The target was a bacterial type II toxin-antitoxin system toxin of the RelE/ParE family.

Target sequence: MKIVWTRLALEDLNHAYEYIATNNPDAALDTIERIENAINRLLQYPEMGRLGKVAGTRELVVIDTPFIVPYRVRGDRLEILAVIHGARKWPEGF

Starting nanobody sequence, numbered sequentially: QVQLVESGGGMVQPGGSLRLSCAASGFLFIIYPMSWVRRAPGKGPEWVSDINQSGKEIYYADSVKGRFTISRDNAKNTLYLQMNSLKPEDTALYYCVKQVDPDDPLAGSWGQGTQVTVSS

Computed backbone of the complex, before any changes:
Amino acid sequence: MKIVWTRLALEDLNHAYEYIATNNPDAALDTIERIENAINRLLQYPEMGRLGKVAGTRELVVIDTPFIVPYRVRGDRLEILAVIHGARKWPEGF
Amino acid sequence: QVQLVESGGGMVQPGGSLRLSCAASGFLFIIYPMSWVRRAPGKGPEWVSDINQSGKEIYYADSVKGRFTISRDNAKNTLYLQMNSLKPEDTALYYCVKQVDPDDPLAGSWGQGTQVTVSS
């Protein structure tokens, strides 16, 4: 199984980094690393996320960050759909 | 603007080694997974290898497993491909790719490529 990142998810990750790095570049790097490490654990436990708001998706809560990661499994791919700050409005679809 | 500049290609005999480099600028390199893709004469693009943002998740095409090693140096904004035990079928133009959409390989940003020629 291979992790793949959608365009939206990469844009979200970039925006999250830039927002945090404005005031604290070290915290921005730590947050990106926490998100990536949590995502990589999905290779062992693809069902560990809760059922998502969008049908066919799951949501990974990234511990010690405000971020939630919608994802889905399609064949041999684990697709990272977004990286969403928990207070932000959820996308209607992926 | 995104710039990807490959280097390190050349001519080498079968069994030889080359190390390709890709210098990245104009974007936050540490955010993006990166790929190597090659194009042999008269053929379409062939995926070679992927590496995730941290360099901890790495994938290879079956044709290069055990011979090629992808790596990245996020402090230097540089992607690498160590190519060992080169074969004539490895002759191709090698591209560094910033991948942005797993369903559309043409949506990414590509470098200009570096030529690798393996001939006896």

All structures and outcomes here were predicted computationally, and none was tested by experiment.

The first design carried p.Ile30Leu in the binder's CDR1 and ranked about level with the start, which remained the running best. Ile30 had rested against target Tyr17, whereas leucine lay against target Leu29. Exchanging one hydrophobic contact for another, with small gains and losses elsewhere, apparently made an even trade.

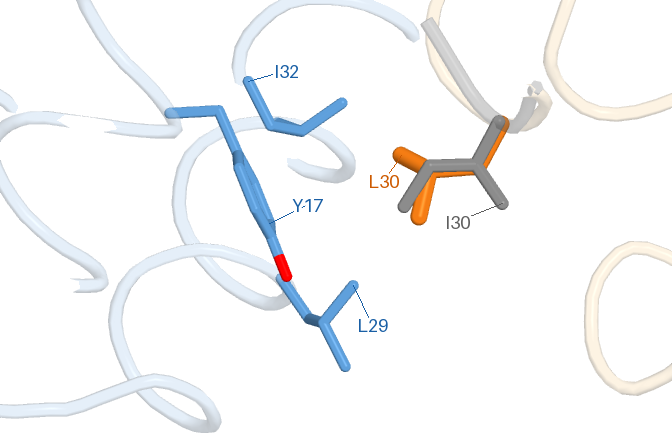
Close-up of p.Ile30Leu, with the old side chain in gray, the new one in orange, and target Tyr17, Leu29 and Ile32 in blue. These views use one predicted model apiece and draw its polar contacts as dashes; the text counts only contacts that most of the models share.

Combining p.Asp50Gln and p.Glu57Ala in CDR2 gave a design that ranked far lower. Asp50 had formed a salt bridge with target Lys2, and Glu57 had leaned on target Leu43. Glutamine lacks the charge and alanine the reach, but the variant could not be placed reliably, and the two effects were not separated.

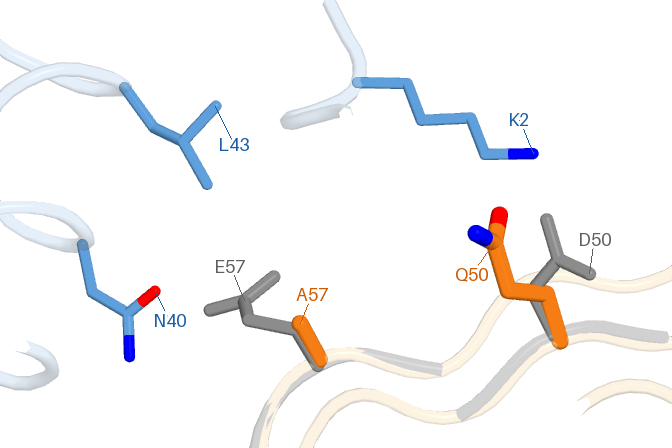
The p.Asp50Gln and p.Glu57Ala variant laid onto the earlier design's pose, with target Lys2, Asn40 and Leu43.

With p.Asn52Lys in CDR2, the design ranked far lower than the running best. Asn52 had hydrogen-bonded to target Glu36. Lysine could in principle pair with that carboxylate, yet no dependable binding mode emerged, suggesting that its long side chain did not fit.

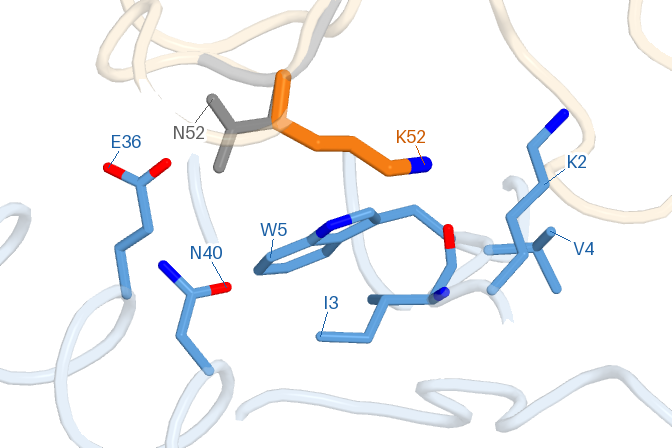
The p.Asn52Lys variant laid onto the earlier design's pose, near target Lys2, Trp5, Glu36 and Asn40.

The CDR1 substitution p.Leu28Ile ranked higher and became the running best. Both side chains lay against target Tyr17 and Glu18. Elsewhere, binder Gln53 gained contact with target Glu36, while binder Asn52 and Ser54 lost side-chain hydrogen bonds to it. Isoleucine's branching may have suited the helix surface, though the contacts did not clearly explain the gain.

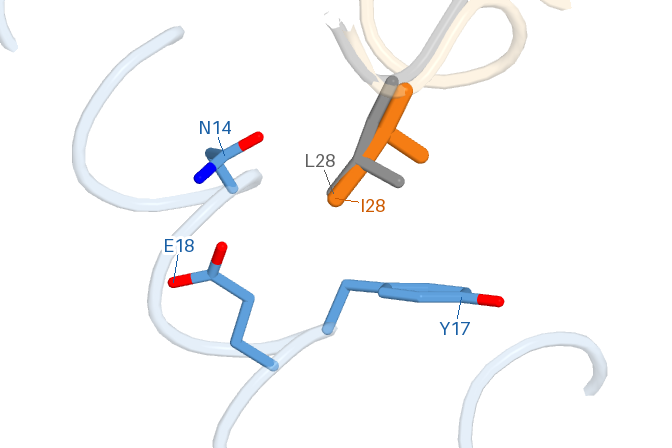
Close-up of p.Leu28Ile with target Asn14, Tyr17 and Glu18.

On that background, p.Ile31Val in CDR1 ranked far lower. Ile31 had nestled among target Leu13, Asn14, Tyr17 and Ile32. Valine is only one carbon smaller, but the model no longer settled on a complex, which suggested that this largely hydrophobic patch needed to be filled closely.

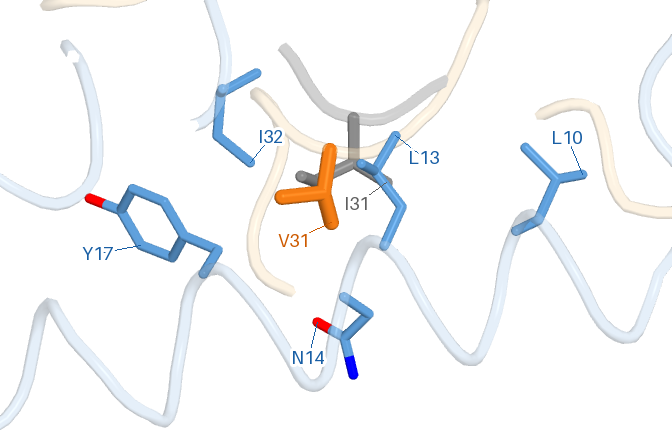
Close-up of p.Ile31Val among target Leu10, Leu13, Asn14, Tyr17 and Ile32.

Next came p.Asp103Asn in CDR3, which ranked lower. The salt bridge from Asp103 to target Arg77 became a hydrogen bond. Since asparagine keeps roughly the shape of aspartate, the missing charge was the likely cost.

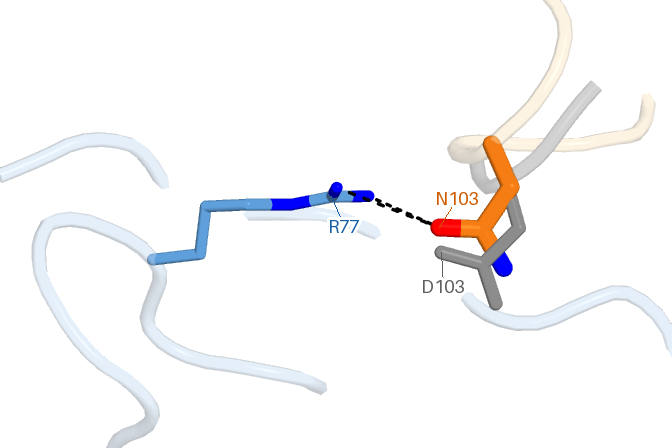
Close-up of p.Asp103Asn beside target Arg77.

The design with p.Glu57Gln in CDR2 ranked higher and took over as the running best. Glutamine touched target Leu43 just as glutamate had, so no new contact accounted for the result. A neutral amide may have been easier to accommodate than a charge beside this hydrophobic residue.

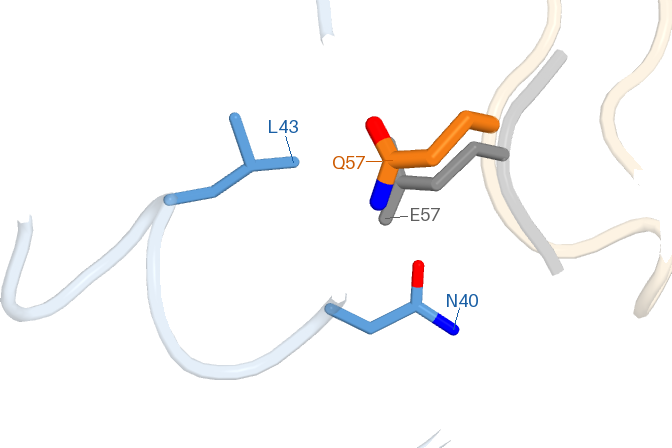
Close-up of p.Glu57Gln with target Asn40 and Leu43.

Tried alone, p.Asp50Gln in CDR2 ranked far lower. Asp50 had been paired with target Lys2, and with neutral glutamine the binder's position became uncertain. The salt bridge therefore seemed important, and its loss could have been enough to explain the earlier result with p.Glu57Ala.

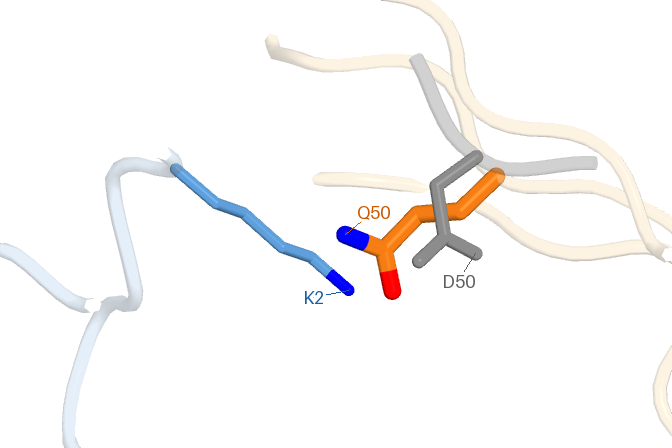
Close-up of p.Asp50Gln beside target Lys2.

Together, p.Ile31Pro and p.Tyr32Arg in CDR1 ranked far lower. Ile31 had contacted target Leu13, Asn14 and Tyr17, while Tyr32 had covered target Leu10. No trustworthy complex was predicted. Proline may have distorted the loop, or arginine may have suited the leucine surface poorly, but neither could be singled out.

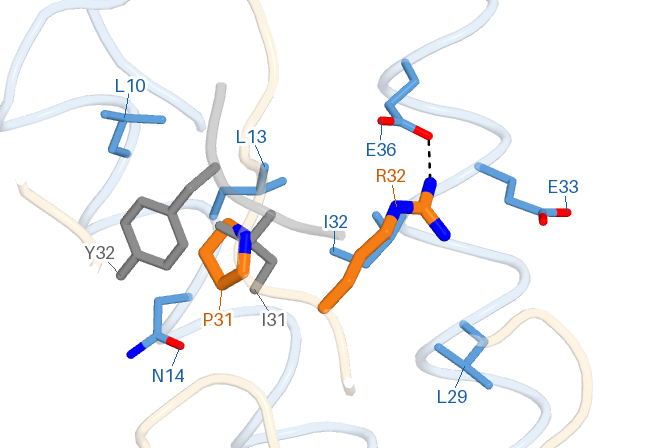
Close-up of p.Ile31Pro and p.Tyr32Arg, with target residues including Leu10, Leu13, Asn14 and Ile32.

Introducing p.Gln53Phe in CDR2 left the design ranked far lower than the running best. Gln53 had fitted against target Trp5 and Glu36, and the variant had no reliable placement. A rigid, nonpolar ring was perhaps too bulky there, or a poor neighbour for the carboxylate.

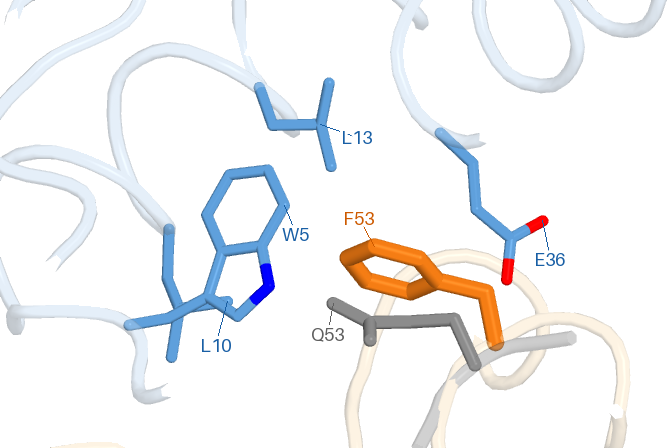
Close-up of p.Gln53Phe with target Trp5, Leu10, Leu13 and Glu36.

At the same position, p.Gln53Leu also ranked far lower. Leucine still touched target Trp5 and Glu36 and added a backbone hydrogen bond to the latter, while binder Tyr59 gained one to the backbone of target Ile3. These contacts did not explain the drop, although both hydrophobic replacements pointed to a preference for glutamine's polar tip.

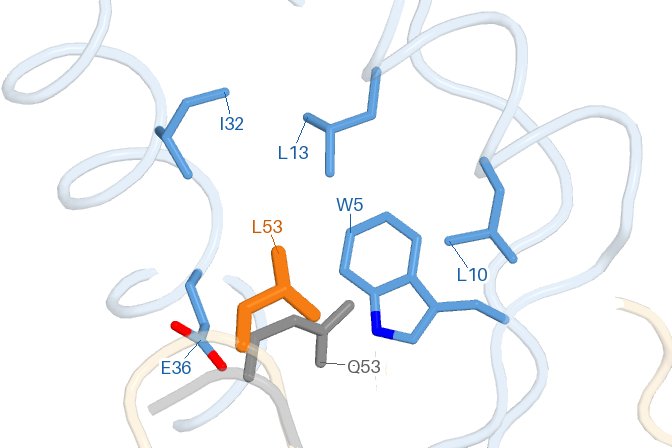
Close-up of p.Gln53Leu with target Trp5, Leu10, Leu13, Ile32 and Glu36.

In CDR3, p.Val100Asp ranked far lower. Val100 had only grazed target Thr6, Arg7 and Leu10, and aspartate stayed in light contact with the last two. Binder Asp101 gained a salt bridge to target Arg7, but the cost of placing a carboxylate near a leucine may have outweighed it.

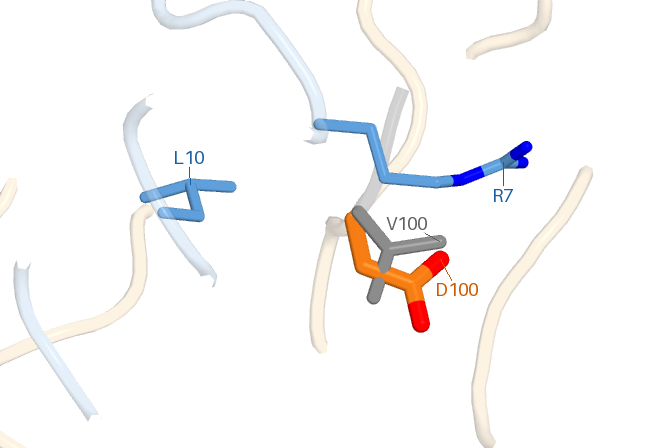
Close-up of p.Val100Asp with target Arg7 and Leu10.

A design pairing p.Asp50Trp in CDR2 with p.Val100Asp in CDR3 ranked far lower. Tryptophan could not reproduce the salt bridge to target Lys2, and aspartate again replaced a valine that had skirted target Thr6, Arg7 and Leu10. The binding mode was unresolved, and either substitution could have been responsible.

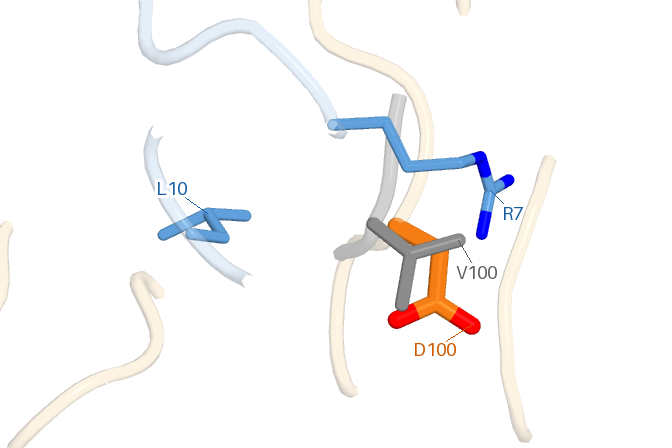
Close-up of p.Val100Asp from the paired design, beside target Arg7 and Leu10.

When p.Ile31Val was repeated, now with Gln57 in the binder, it again ranked far lower. Isoleucine had sat against target Leu13, Asn14 and Tyr17, and valine once more gave no convincing complex. The preference for the larger side chain thus held in both backgrounds.

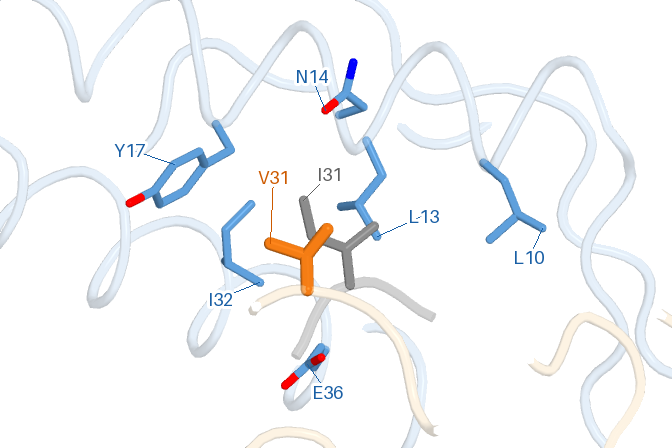
Close-up of p.Ile31Val with target Leu10, Leu13, Asn14, Tyr17, Ile32 and Glu36.

The combination of p.Ile30Leu in CDR1 and p.Asn52Ser in CDR2 ranked higher, and both were carried into the running best. Ile30 had by then only brushed target Leu29 and Ile32, whereas leucine settled against target Tyr17 and Leu29. Asn52 had hardly reached target Asn40, whereas the smaller serine hydrogen-bonded to target Glu36. Binder Tyr59 also gained a hydrogen bond to the backbone of target Ile3. Leucine alone had made little difference in an earlier background, but serine was never tried alone, so the gain could be assigned only to the pair.

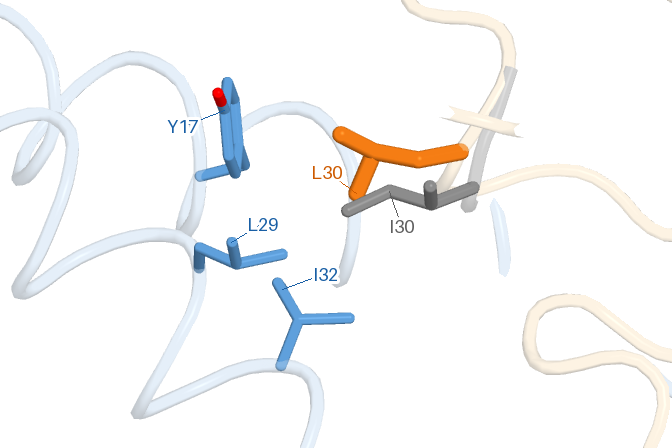
Close-up of p.Ile30Leu with target Tyr17, Leu29 and Ile32.

With p.Ile31Asp in CDR1 and p.Ser54Leu in CDR2, the design ranked far lower. Ile31 had occupied the patch formed by target Leu13, Asn14, Tyr17 and Ile32, and Ser54 had hydrogen-bonded to target Glu36 through both backbone and side chain. The variant could not be positioned with confidence, plausibly because of the new charge at a hydrophobic site, the lost hydroxyl, or both.

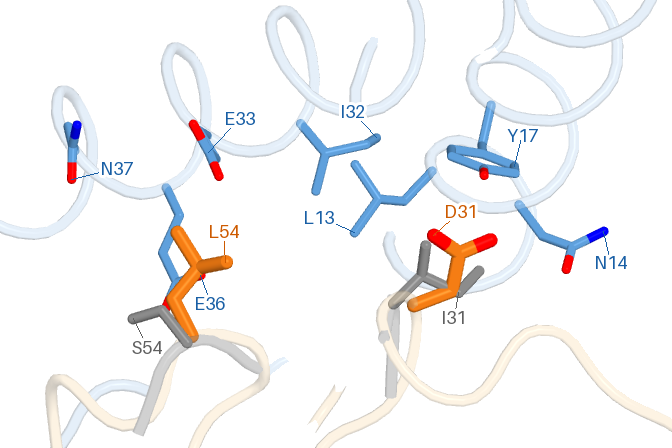
The p.Ile31Asp and p.Ser54Leu variant laid onto the earlier design's pose, near target Leu13, Tyr17, Ile32 and Glu36.

The substitutions p.Pro33Gly in CDR1 and p.Pro102Glu in CDR3 together ranked far lower. Pro33 had rested on target Leu10, and Pro102 on target strand residues Val4 and Trp5. The prediction gave no settled arrangement. Losing the prolines probably removed both nonpolar surface and loop rigidity, though their separate roles remained unknown.

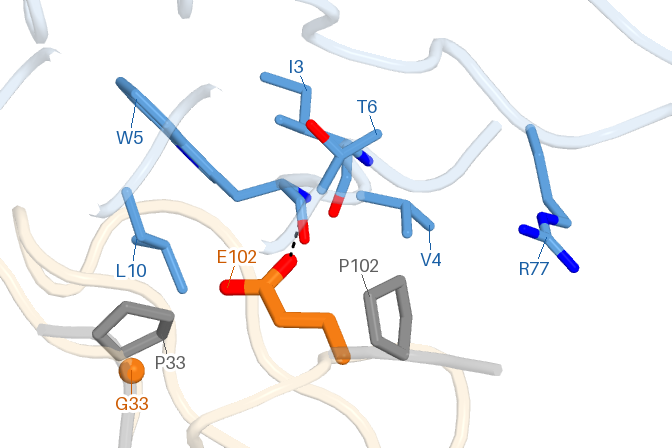
Close-up of p.Pro33Gly and p.Pro102Glu, with target residues including Val4, Trp5, Leu10 and Arg77.

The design carrying p.Gln57Tyr in CDR2 ranked lower than the running best. Gln57 had lain against target Asn40 and Leu43. Tyrosine kept the first contact but left the second, touching target Glu36 and hydrogen-bonding to target Asn37 instead. Binder Pro102 gained a backbone hydrogen bond to target Arg77, but binder Tyr59 lost its bond to target Ile3, and binder Asp103 came near the like charge of target Glu79. The new hydrogen bonds apparently did not offset these costs.

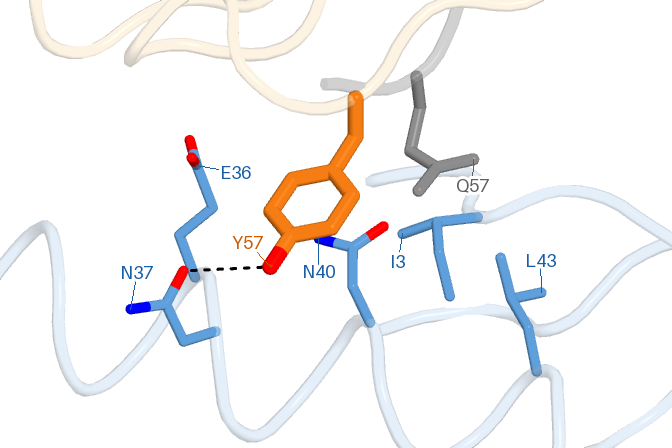
Close-up of p.Gln57Tyr with target Ile3, Glu36, Asn37, Asn40 and Leu43.

The best design overall carried p.Leu28Ile, p.Ile30Leu, p.Asn52Ser and p.Glu57Gln. It ranked far higher than the start, and its interface was predicted with confidence.

Final nanobody sequence: QVQLVESGGGMVQPGGSLRLSCAASGFIFLIYPMSWVRRAPGKGPEWVSDISQSGKQIYYADSVKGRFTISRDNAKNTLYLQMNSLKPEDTALYYCVKQVDPDDPLAGSWGQGTQVTVSS

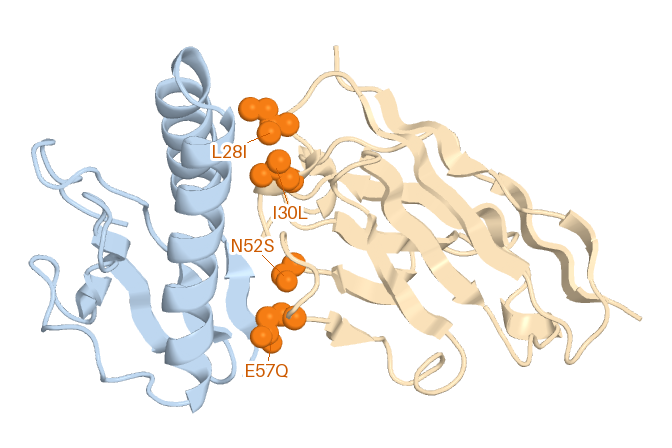
The whole final complex, with the target in pale blue, the binder in pale orange, and side chains that differ from the start as orange spheres.

Against this target, the predictions favored a hydrophobic CDR1 over the helical surface. Binder Ile31 filled the patch around target Leu13 and Tyr17, flanked by binder Ile28 and Leu30, while binder Tyr32 and Pro33 covered target Leu10. In CDR2 they favored small hydrogen-bonding side chains, Ser52 and Ser54, facing target Glu36, and neutral polar ones, Gln53 and Gln57, against target Trp5 and Leu43 respectively. Along the strands, binder Asp50 and Asp103 supplied negative charges for target Lys2 and Arg77, with binder Tyr59 and Pro102 adding close contacts. The changes to avoid, by these predictions, were shortening binder Ile31, neutralizing either aspartate, and placing lysine at binder position 52, a large hydrophobic side chain at 53, tyrosine at 57 or aspartate at 100.